# A nanobody against an OmpA family protein

The site on this OmpA family protein from Paraburkholderia poses a problem of mixed chemistry. Aliphatic and aromatic side chains from helices and strands lie beside a histidine, arginines and loop backbone. A binder must cover the nonpolar surface while accommodating polar groups that would otherwise face water.

Target sequence, possibly a single domain: MKGIRQLHINGYTDRLGSDAYNQQLSLQRAQTVREYLRNHGVTLPITAQGYGKANPLAECPRKKRDELVQCLAPNRRVEIDFVRDQG

Starting nanobody: QVQLQESGGGLVQPGGSLRLSCAASGSVSSIIAMGWYRQPPGKQREWVATILNNGTTYYADSVKGRFAISRDNAKNTVYLQMNDLKPEDTAVYYCNALSAGGVSWGQGTQVTVSS

A model of the two together, with the target as the first chain:
Amino acid sequence: MKGIRQLHINGYTDRLGSDAYNQQLSLQRAQTVREYLRNHGVTLPITAQGYGKANPLAECPRKKRDELVQCLAPNRRVEIDFVRDQG
Amino acid sequence: QVQLQESGGGLVQPGGSLRLSCAASGSVSSIIAMGWYRQPPGKQREWVATILNNGTTYYADSVKGRFAISRDNAKNTVYLQMNDLKPEDTAVYYCNALSAGGVSWGQGTQVTVSS
Repeated sequence: MKGIRQLHINGYTDRLGSDAYNQQLSLQRAQTVREYLRNHGVTLPITAQGYGKANPLAECPRKKRDELVQCLAPNRRVEIDFVRDQG
Repeated sequence: QVQLQESGGGLVQPGGSLRLSCAASGSVSSIIAMGWYRQPPGKQREWVATILNNGTTYYADSVKGRFAISRDNAKNTVYLQMNDLKPEDTAVYYCNALSAGGVSWGQGTQVTVSS
């Protein structure tokens, strides 16, 4: 981890459900990832944030419900940002 | 929704080497990290090594310098190269994968280090 001073864990949801629900769910996902990493050797500072339905990877227009839920699966994700030292 | 299959376990003499494989299938694009745990006889399962989706690796102190975790993204497979094996490395080795939906586990593969 040379050059990396911090990790940001960013959680996301699909667009289904309320904004408040999605904000809470995305934060919980990020927190779960943070806890896993802390238990698996990562000693760097880790922040966890939820962004709800923001930044979708898939839009899935005109899908019926069963196909829509599966099509939106890529949006139900967590991303890790590796914050580097200046250099 | 992620399925994991370990392979490569067996019997090996002290000082020997063994390479474990863990093939992932299902929703593999959602995987954030993969890792190895082991359960020695009569003991609790303990963490061994982890690889993040960017390739960064972490190791338990007991295996640093002897074990190496690596990943083949084309095959969705994670490997654990175990060198300079010792009797205390004897355990069932489990692969796991972390995704947004939680942690998935494999069935385990036995590694026995004995004279």

Residues are numbered sequentially along each chain, without an antibody numbering scheme. All structures and binding outcomes here are computed predictions, and none comes from an assay. Each variant makes one replacement in the reference, the best design up to that point.

## The CDR2 flank and the CDR1 contact

Relative to the starting reference, Y58F in CDR2 is predicted to leave complex formation unaffected. The tyrosine lies against target M1, G41 and V42, while phenylalanine keeps M1 and V42 only. The hydroxyl appears to contribute little, and the reference stands.

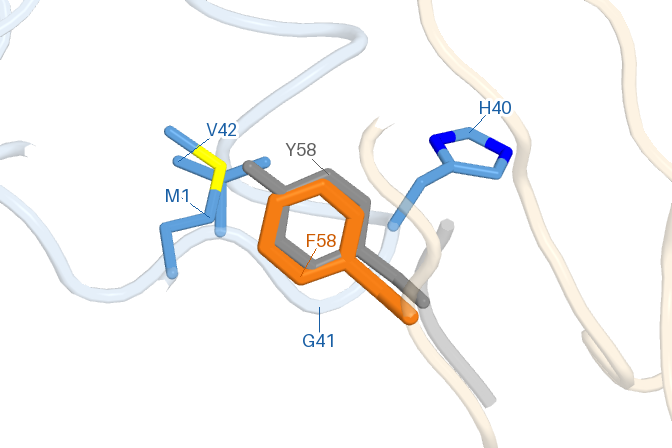
Y58F beside target M1, H40, G41 and V42, with the old side chain gray, the new one orange and target residues blue. In every panel, a dashed line is a polar contact in that particular model; only those that persist from model to model count as bonds in the text.

For T56I, also in CDR2, the takeaway is that predicted binding holds steady. Threonine and isoleucine both touch target M1. The added hydrocarbon finds no new partner, and threonine stays.

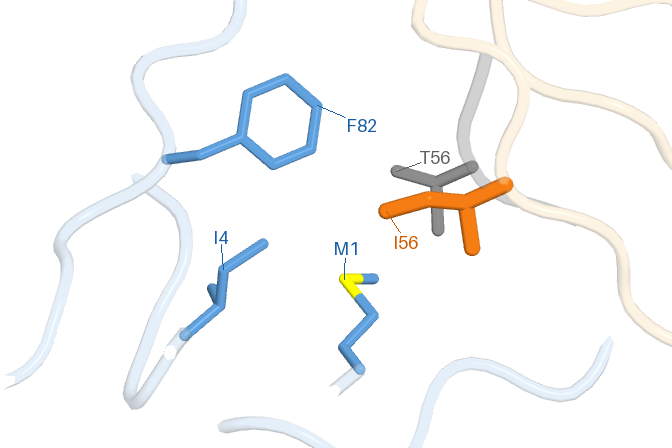
T56I with target M1, I4 and F82.

With I32V in CDR1, the binder is expected to bind about as strongly. Isoleucine meets a nonpolar patch formed by target V33, V78 and I80. The shorter valine lets go of V78 at no evident cost, but offers no advantage and is not adopted.

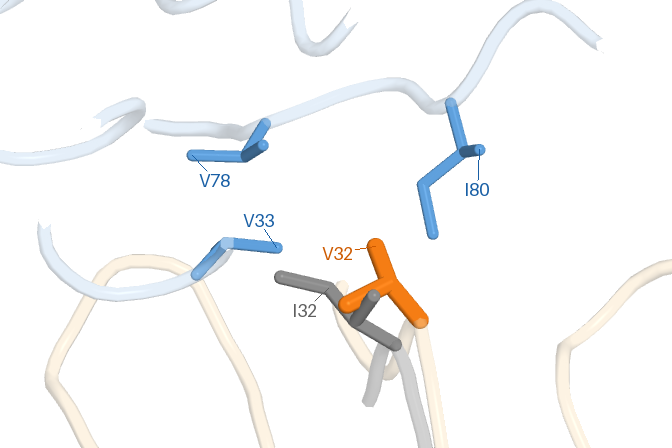
I32V with target V33, V78 and I80.

## Around target Y36 and R77

Relative to the reference, N96H in CDR3 seems to favor complex formation in the model. Asparagine hydrogen-bonds to target Y36; histidine preserves that bond and also rests against the tyrosine. An imidazole offers both a polar nitrogen and a flat face, which plausibly suits a partner that is itself polar and aromatic. H96 enters the reference.

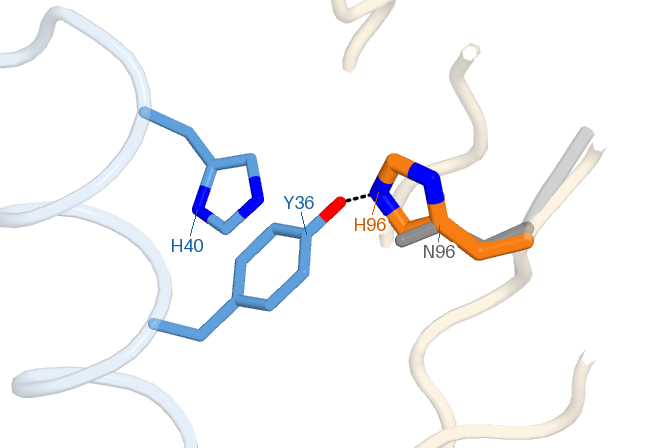
N96H with target Y36 and H40.

The takeaway for A100E in CDR3 is that predicted binding deteriorates sharply. Alanine touches target R77, but the glutamate variant has no reliably modelled complex. A nearby arginine does not guarantee a salt bridge, and the position may lack the room or geometry for a carboxylate. Alanine remains.

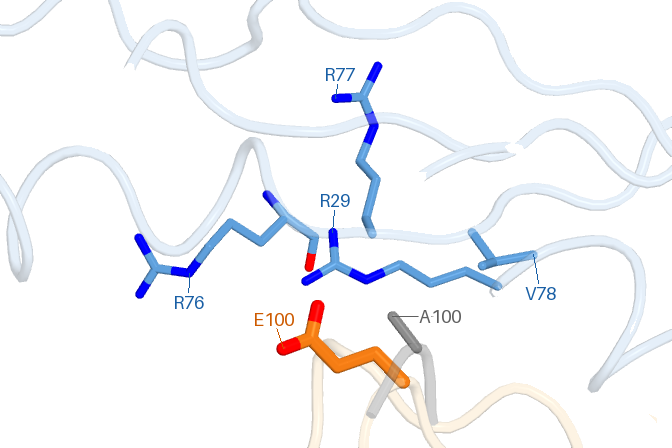
A100E with target R29, R76, R77 and V78.

If the binder carries A33R in CDR1, it is expected to bind far less strongly. The alanine methyl sits against target Y36, whereas with arginine the placement of the binder becomes uncertain. A long, charged side chain probably cannot fit this close approach, and the replacement is dropped.

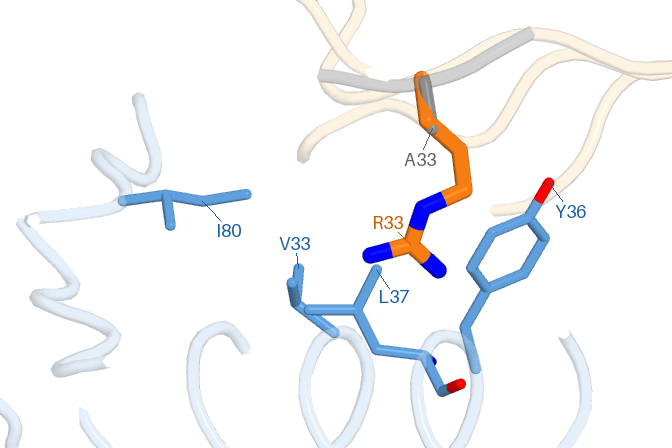
A33R laid onto the earlier design's pose, with target V33, Y36, L37 and I80.

## CDR2 and the nonpolar face

Against the reference, T56S is predicted to favor complex formation. Serine touches target M1 as threonine does, but binder L52 now reaches target L37. Removing a methyl group may let CDR2 settle closer to the helix. S56 is carried forward.

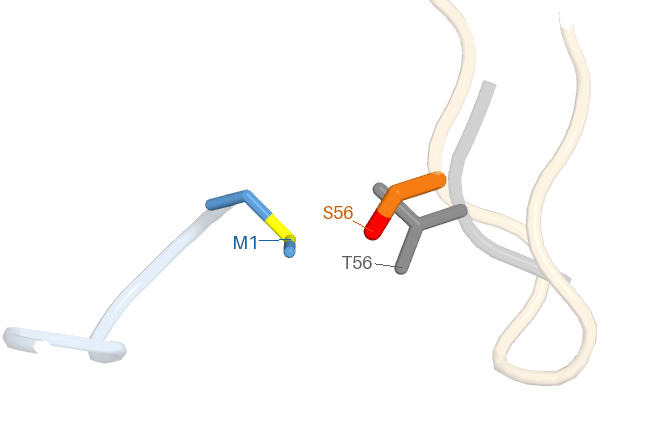
T56S with target M1.

For L98R in CDR3, computed binding deteriorates greatly. Leucine covers target V33 and Y36, and the arginine variant yields no trustworthy arrangement of the chains. Bringing a charge onto this largely nonpolar surface is likely to be costly, and leucine stays.

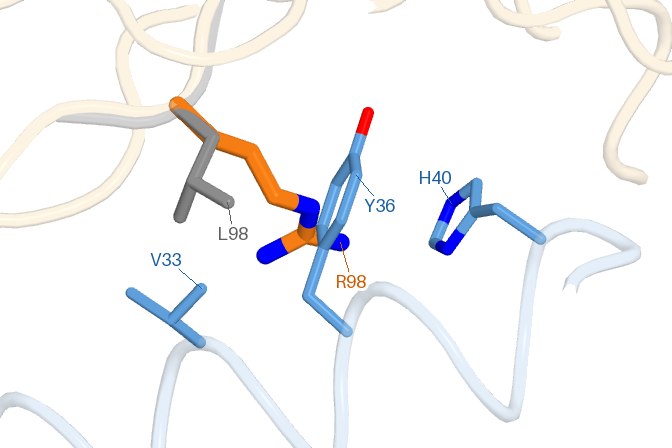
L98R laid onto the earlier design's pose, with target V33, Y36 and H40.

With N54L in CDR2, the binder is expected to bind much less strongly. Leucine meets target F82 as asparagine does, but binder L52 separates from target L37. Although leucine looks a natural partner for a phenyl ring, asparagine may matter more for the shape of the loop, and it is retained.

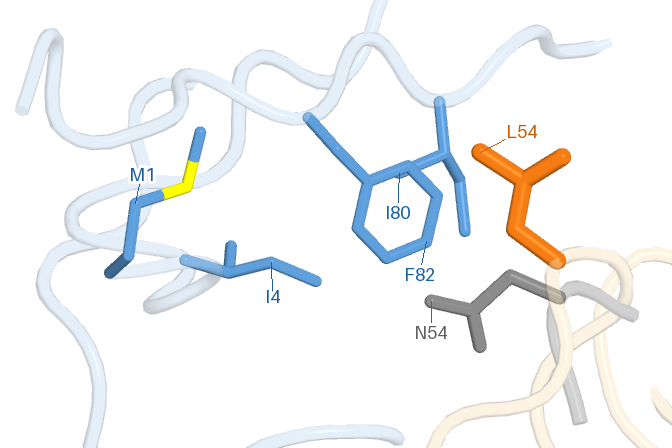
N54L with target M1, I4, I80 and F82.

Relative to the reference, I32Y seems to disfavor complex formation strongly in the model. Tyrosine keeps the contacts with target V33, V78 and I80 and adds a hydrogen bond to the V78 backbone. Elsewhere, however, binder A33 loses target Y36 and binder L52 loses target L37. The large ring may prop the surfaces apart, outweighing its new bond. The reference is unchanged.

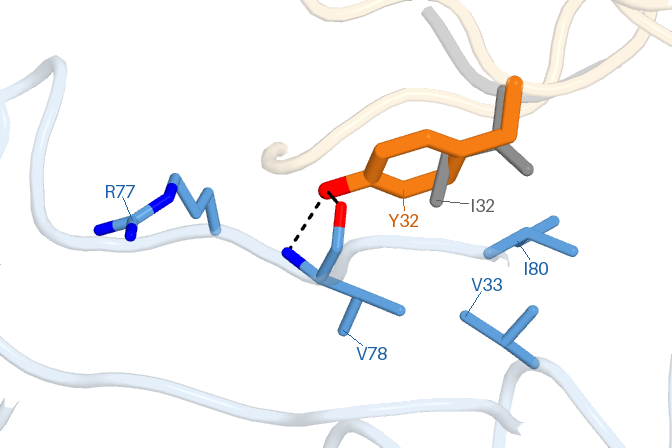
I32Y with target V33, R77, V78 and I80.

## Between target M1 and the end of the helix

The takeaway for S56I is that predicted binding falls steeply. Contact with target M1 persists, but the contact between binder L52 and target L37, which arrived with serine, disappears. Isoleucine earlier matched threonine, and here it faces a better reference. Both residues branch at the beta carbon, which may hinder the seating that serine allows. Serine stays.

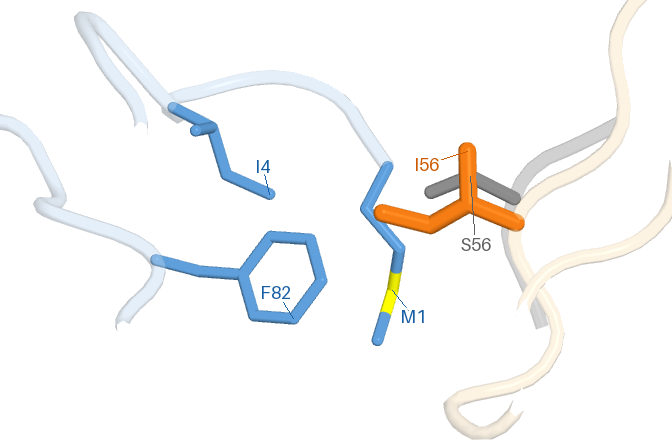
S56I with target M1, I4 and F82.

If CDR2 carries T50N, the binder is expected to bind about as strongly. Threonine in this reference touches target Y36 and H40; asparagine keeps H40 and exchanges the packing against Y36 for a hydrogen bond. The new bond may only repay the lost packing and the cost of desolvating an amide. Threonine is kept.

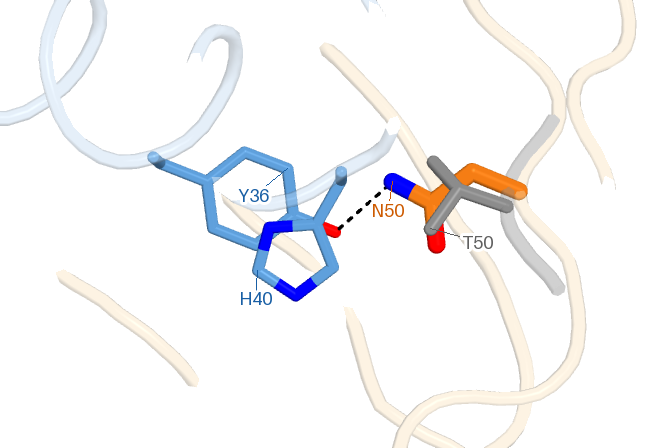
T50N with target Y36 and H40.

Compared with the reference, Y58H is predicted to favor complex formation. Histidine retains the tyrosine's contacts with target M1, G41 and V42 and adds a hydrogen bond to the G41 backbone. Since phenylalanine was neutral here, the gain plausibly comes from a polar atom within the ring, placed where the backbone can use it. H58 joins the reference.

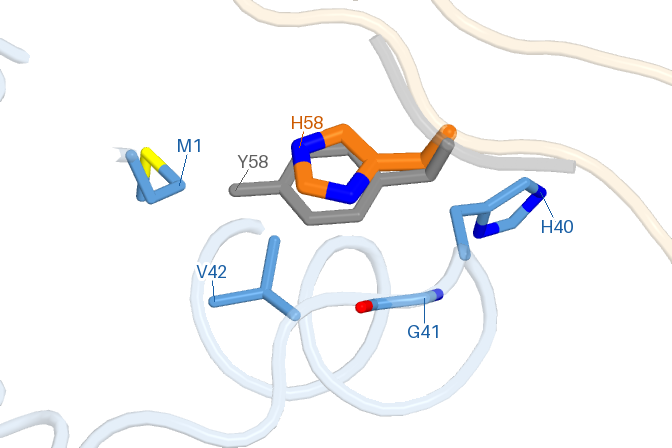
Y58H with target M1, H40, G41 and V42.

## The surface from target V33 to F82

For N54V, modelled binding deteriorates sharply. Valine still touches target F82, but binder T50 loses target Y36. As with leucine, the local contact survives while another in CDR2 gives way, consistent with a shift of the loop. Asparagine stays.

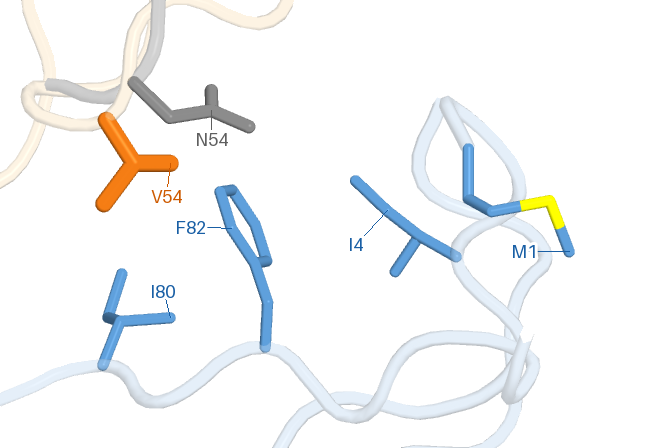
N54V with target M1, I4, I80 and F82.

With L98S, the binder is expected to bind far less strongly. Leucine's cover over target V33 and Y36 is removed, and no dependable complex emerges. Small serine and large arginine fare alike, suggesting that the position needs nonpolar bulk. Leucine is retained.

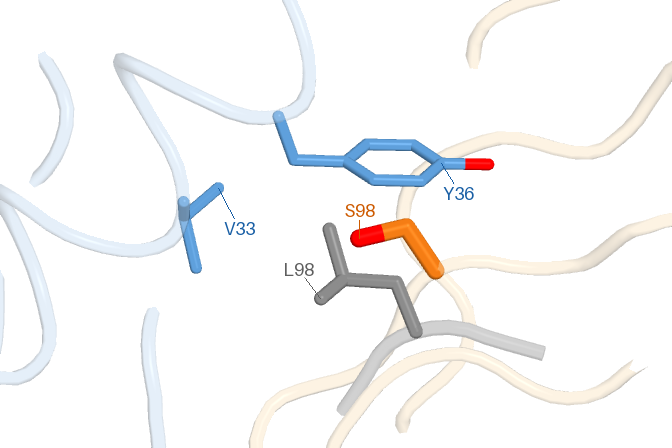
L98S with target V33 and Y36.

Relative to the reference, N54Y is predicted to disfavor complex formation, though less severely than leucine or valine. Tyrosine keeps target F82 and extends to I80, so the contacts alone do not explain the decline. The extra surface may partly offset the loss of a loop shape that asparagine supports. The variant is set aside.

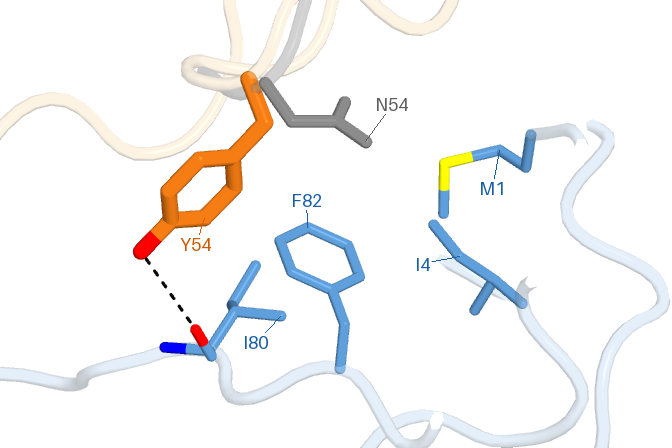
N54Y with target M1, I4, I80 and F82.

The takeaway for I32L is that predicted binding improves. Leucine meets target V33, V78 and I80 as isoleucine does, and binder A100 now also reaches V78. The residues are isomers, so the benefit presumably lies in shape: moving the branch outward may let CDR1 and CDR3 fit the strand together. L32 is adopted.

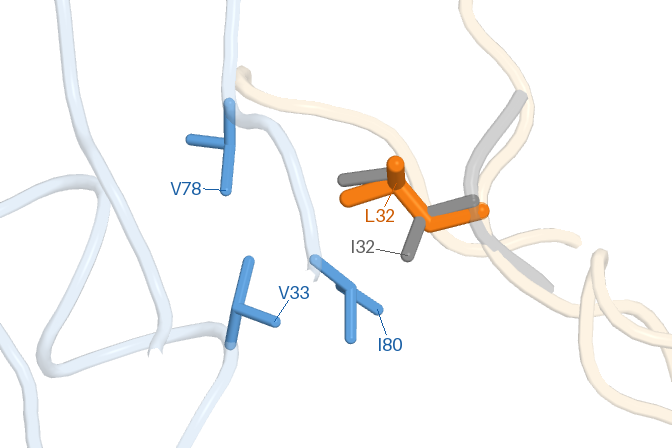
I32L with target V33, V78 and I80.

If CDR2 carries L52W, the binder is expected to bind much less strongly. Leucine bridges target L37 and F82, but with tryptophan the complex cannot be placed with confidence. The rigid indole is probably too large for that space, and leucine stays.

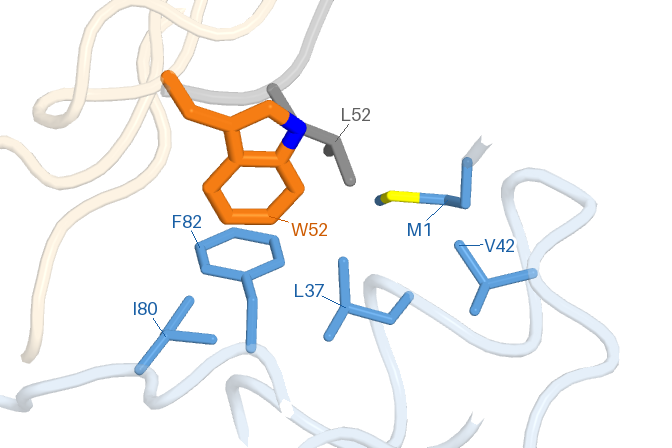
L52W with target M1, L37, V42, I80 and F82.

## What the target asks of a binder

The best design combines I32L, T56S, Y58H and N96H. It is predicted to bind far better than the starting nanobody, with a confidently modelled interface.

Final sequence: QVQLQESGGGLVQPGGSLRLSCAASGSVSSILAMGWYRQPPGKQREWVATILNNGSTHYADSVKGRFAISRDNAKNTVYLQMNDLKPEDTAVYYCHALSAGGVSWGQGTQVTVSS

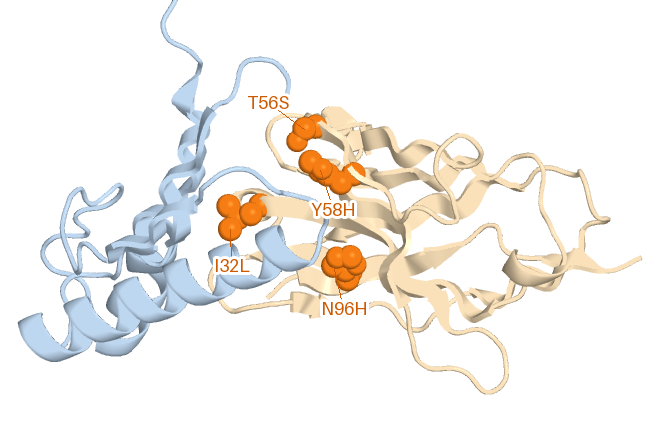
The final complex, with the target pale blue, the binder pale orange and side chains that differ from the start as orange spheres.

The predictions favor medium-sized aliphatic side chains over the nonpolar face: binder L32 on target V33, V78 and I80, binder L52 between target L37 and F82, and binder L98 on target V33 and Y36. They favor histidine where a ring can both pack and hydrogen-bond, at position 96 against target Y36 and at 58 against the target G41 backbone. Binder Y37 and W47 in the framework engage target H40, and binder V103 adds to the cover of Y36, although these positions are untested.

Small residues appear to suit binder positions 33, 56 and 100, with alanine, serine and alanine preferred among those tried. Asparagine is favored at 54, while 50 accepts threonine or asparagine. The predictions argue against large aromatics at 32 and 52, arginine at 33, glutamate at 100, polar or charged residues at 98, more hydrophobic residues at 54, and beta branching at 56. On this surface, an added contact appears most useful when the rest of the binder stays seated.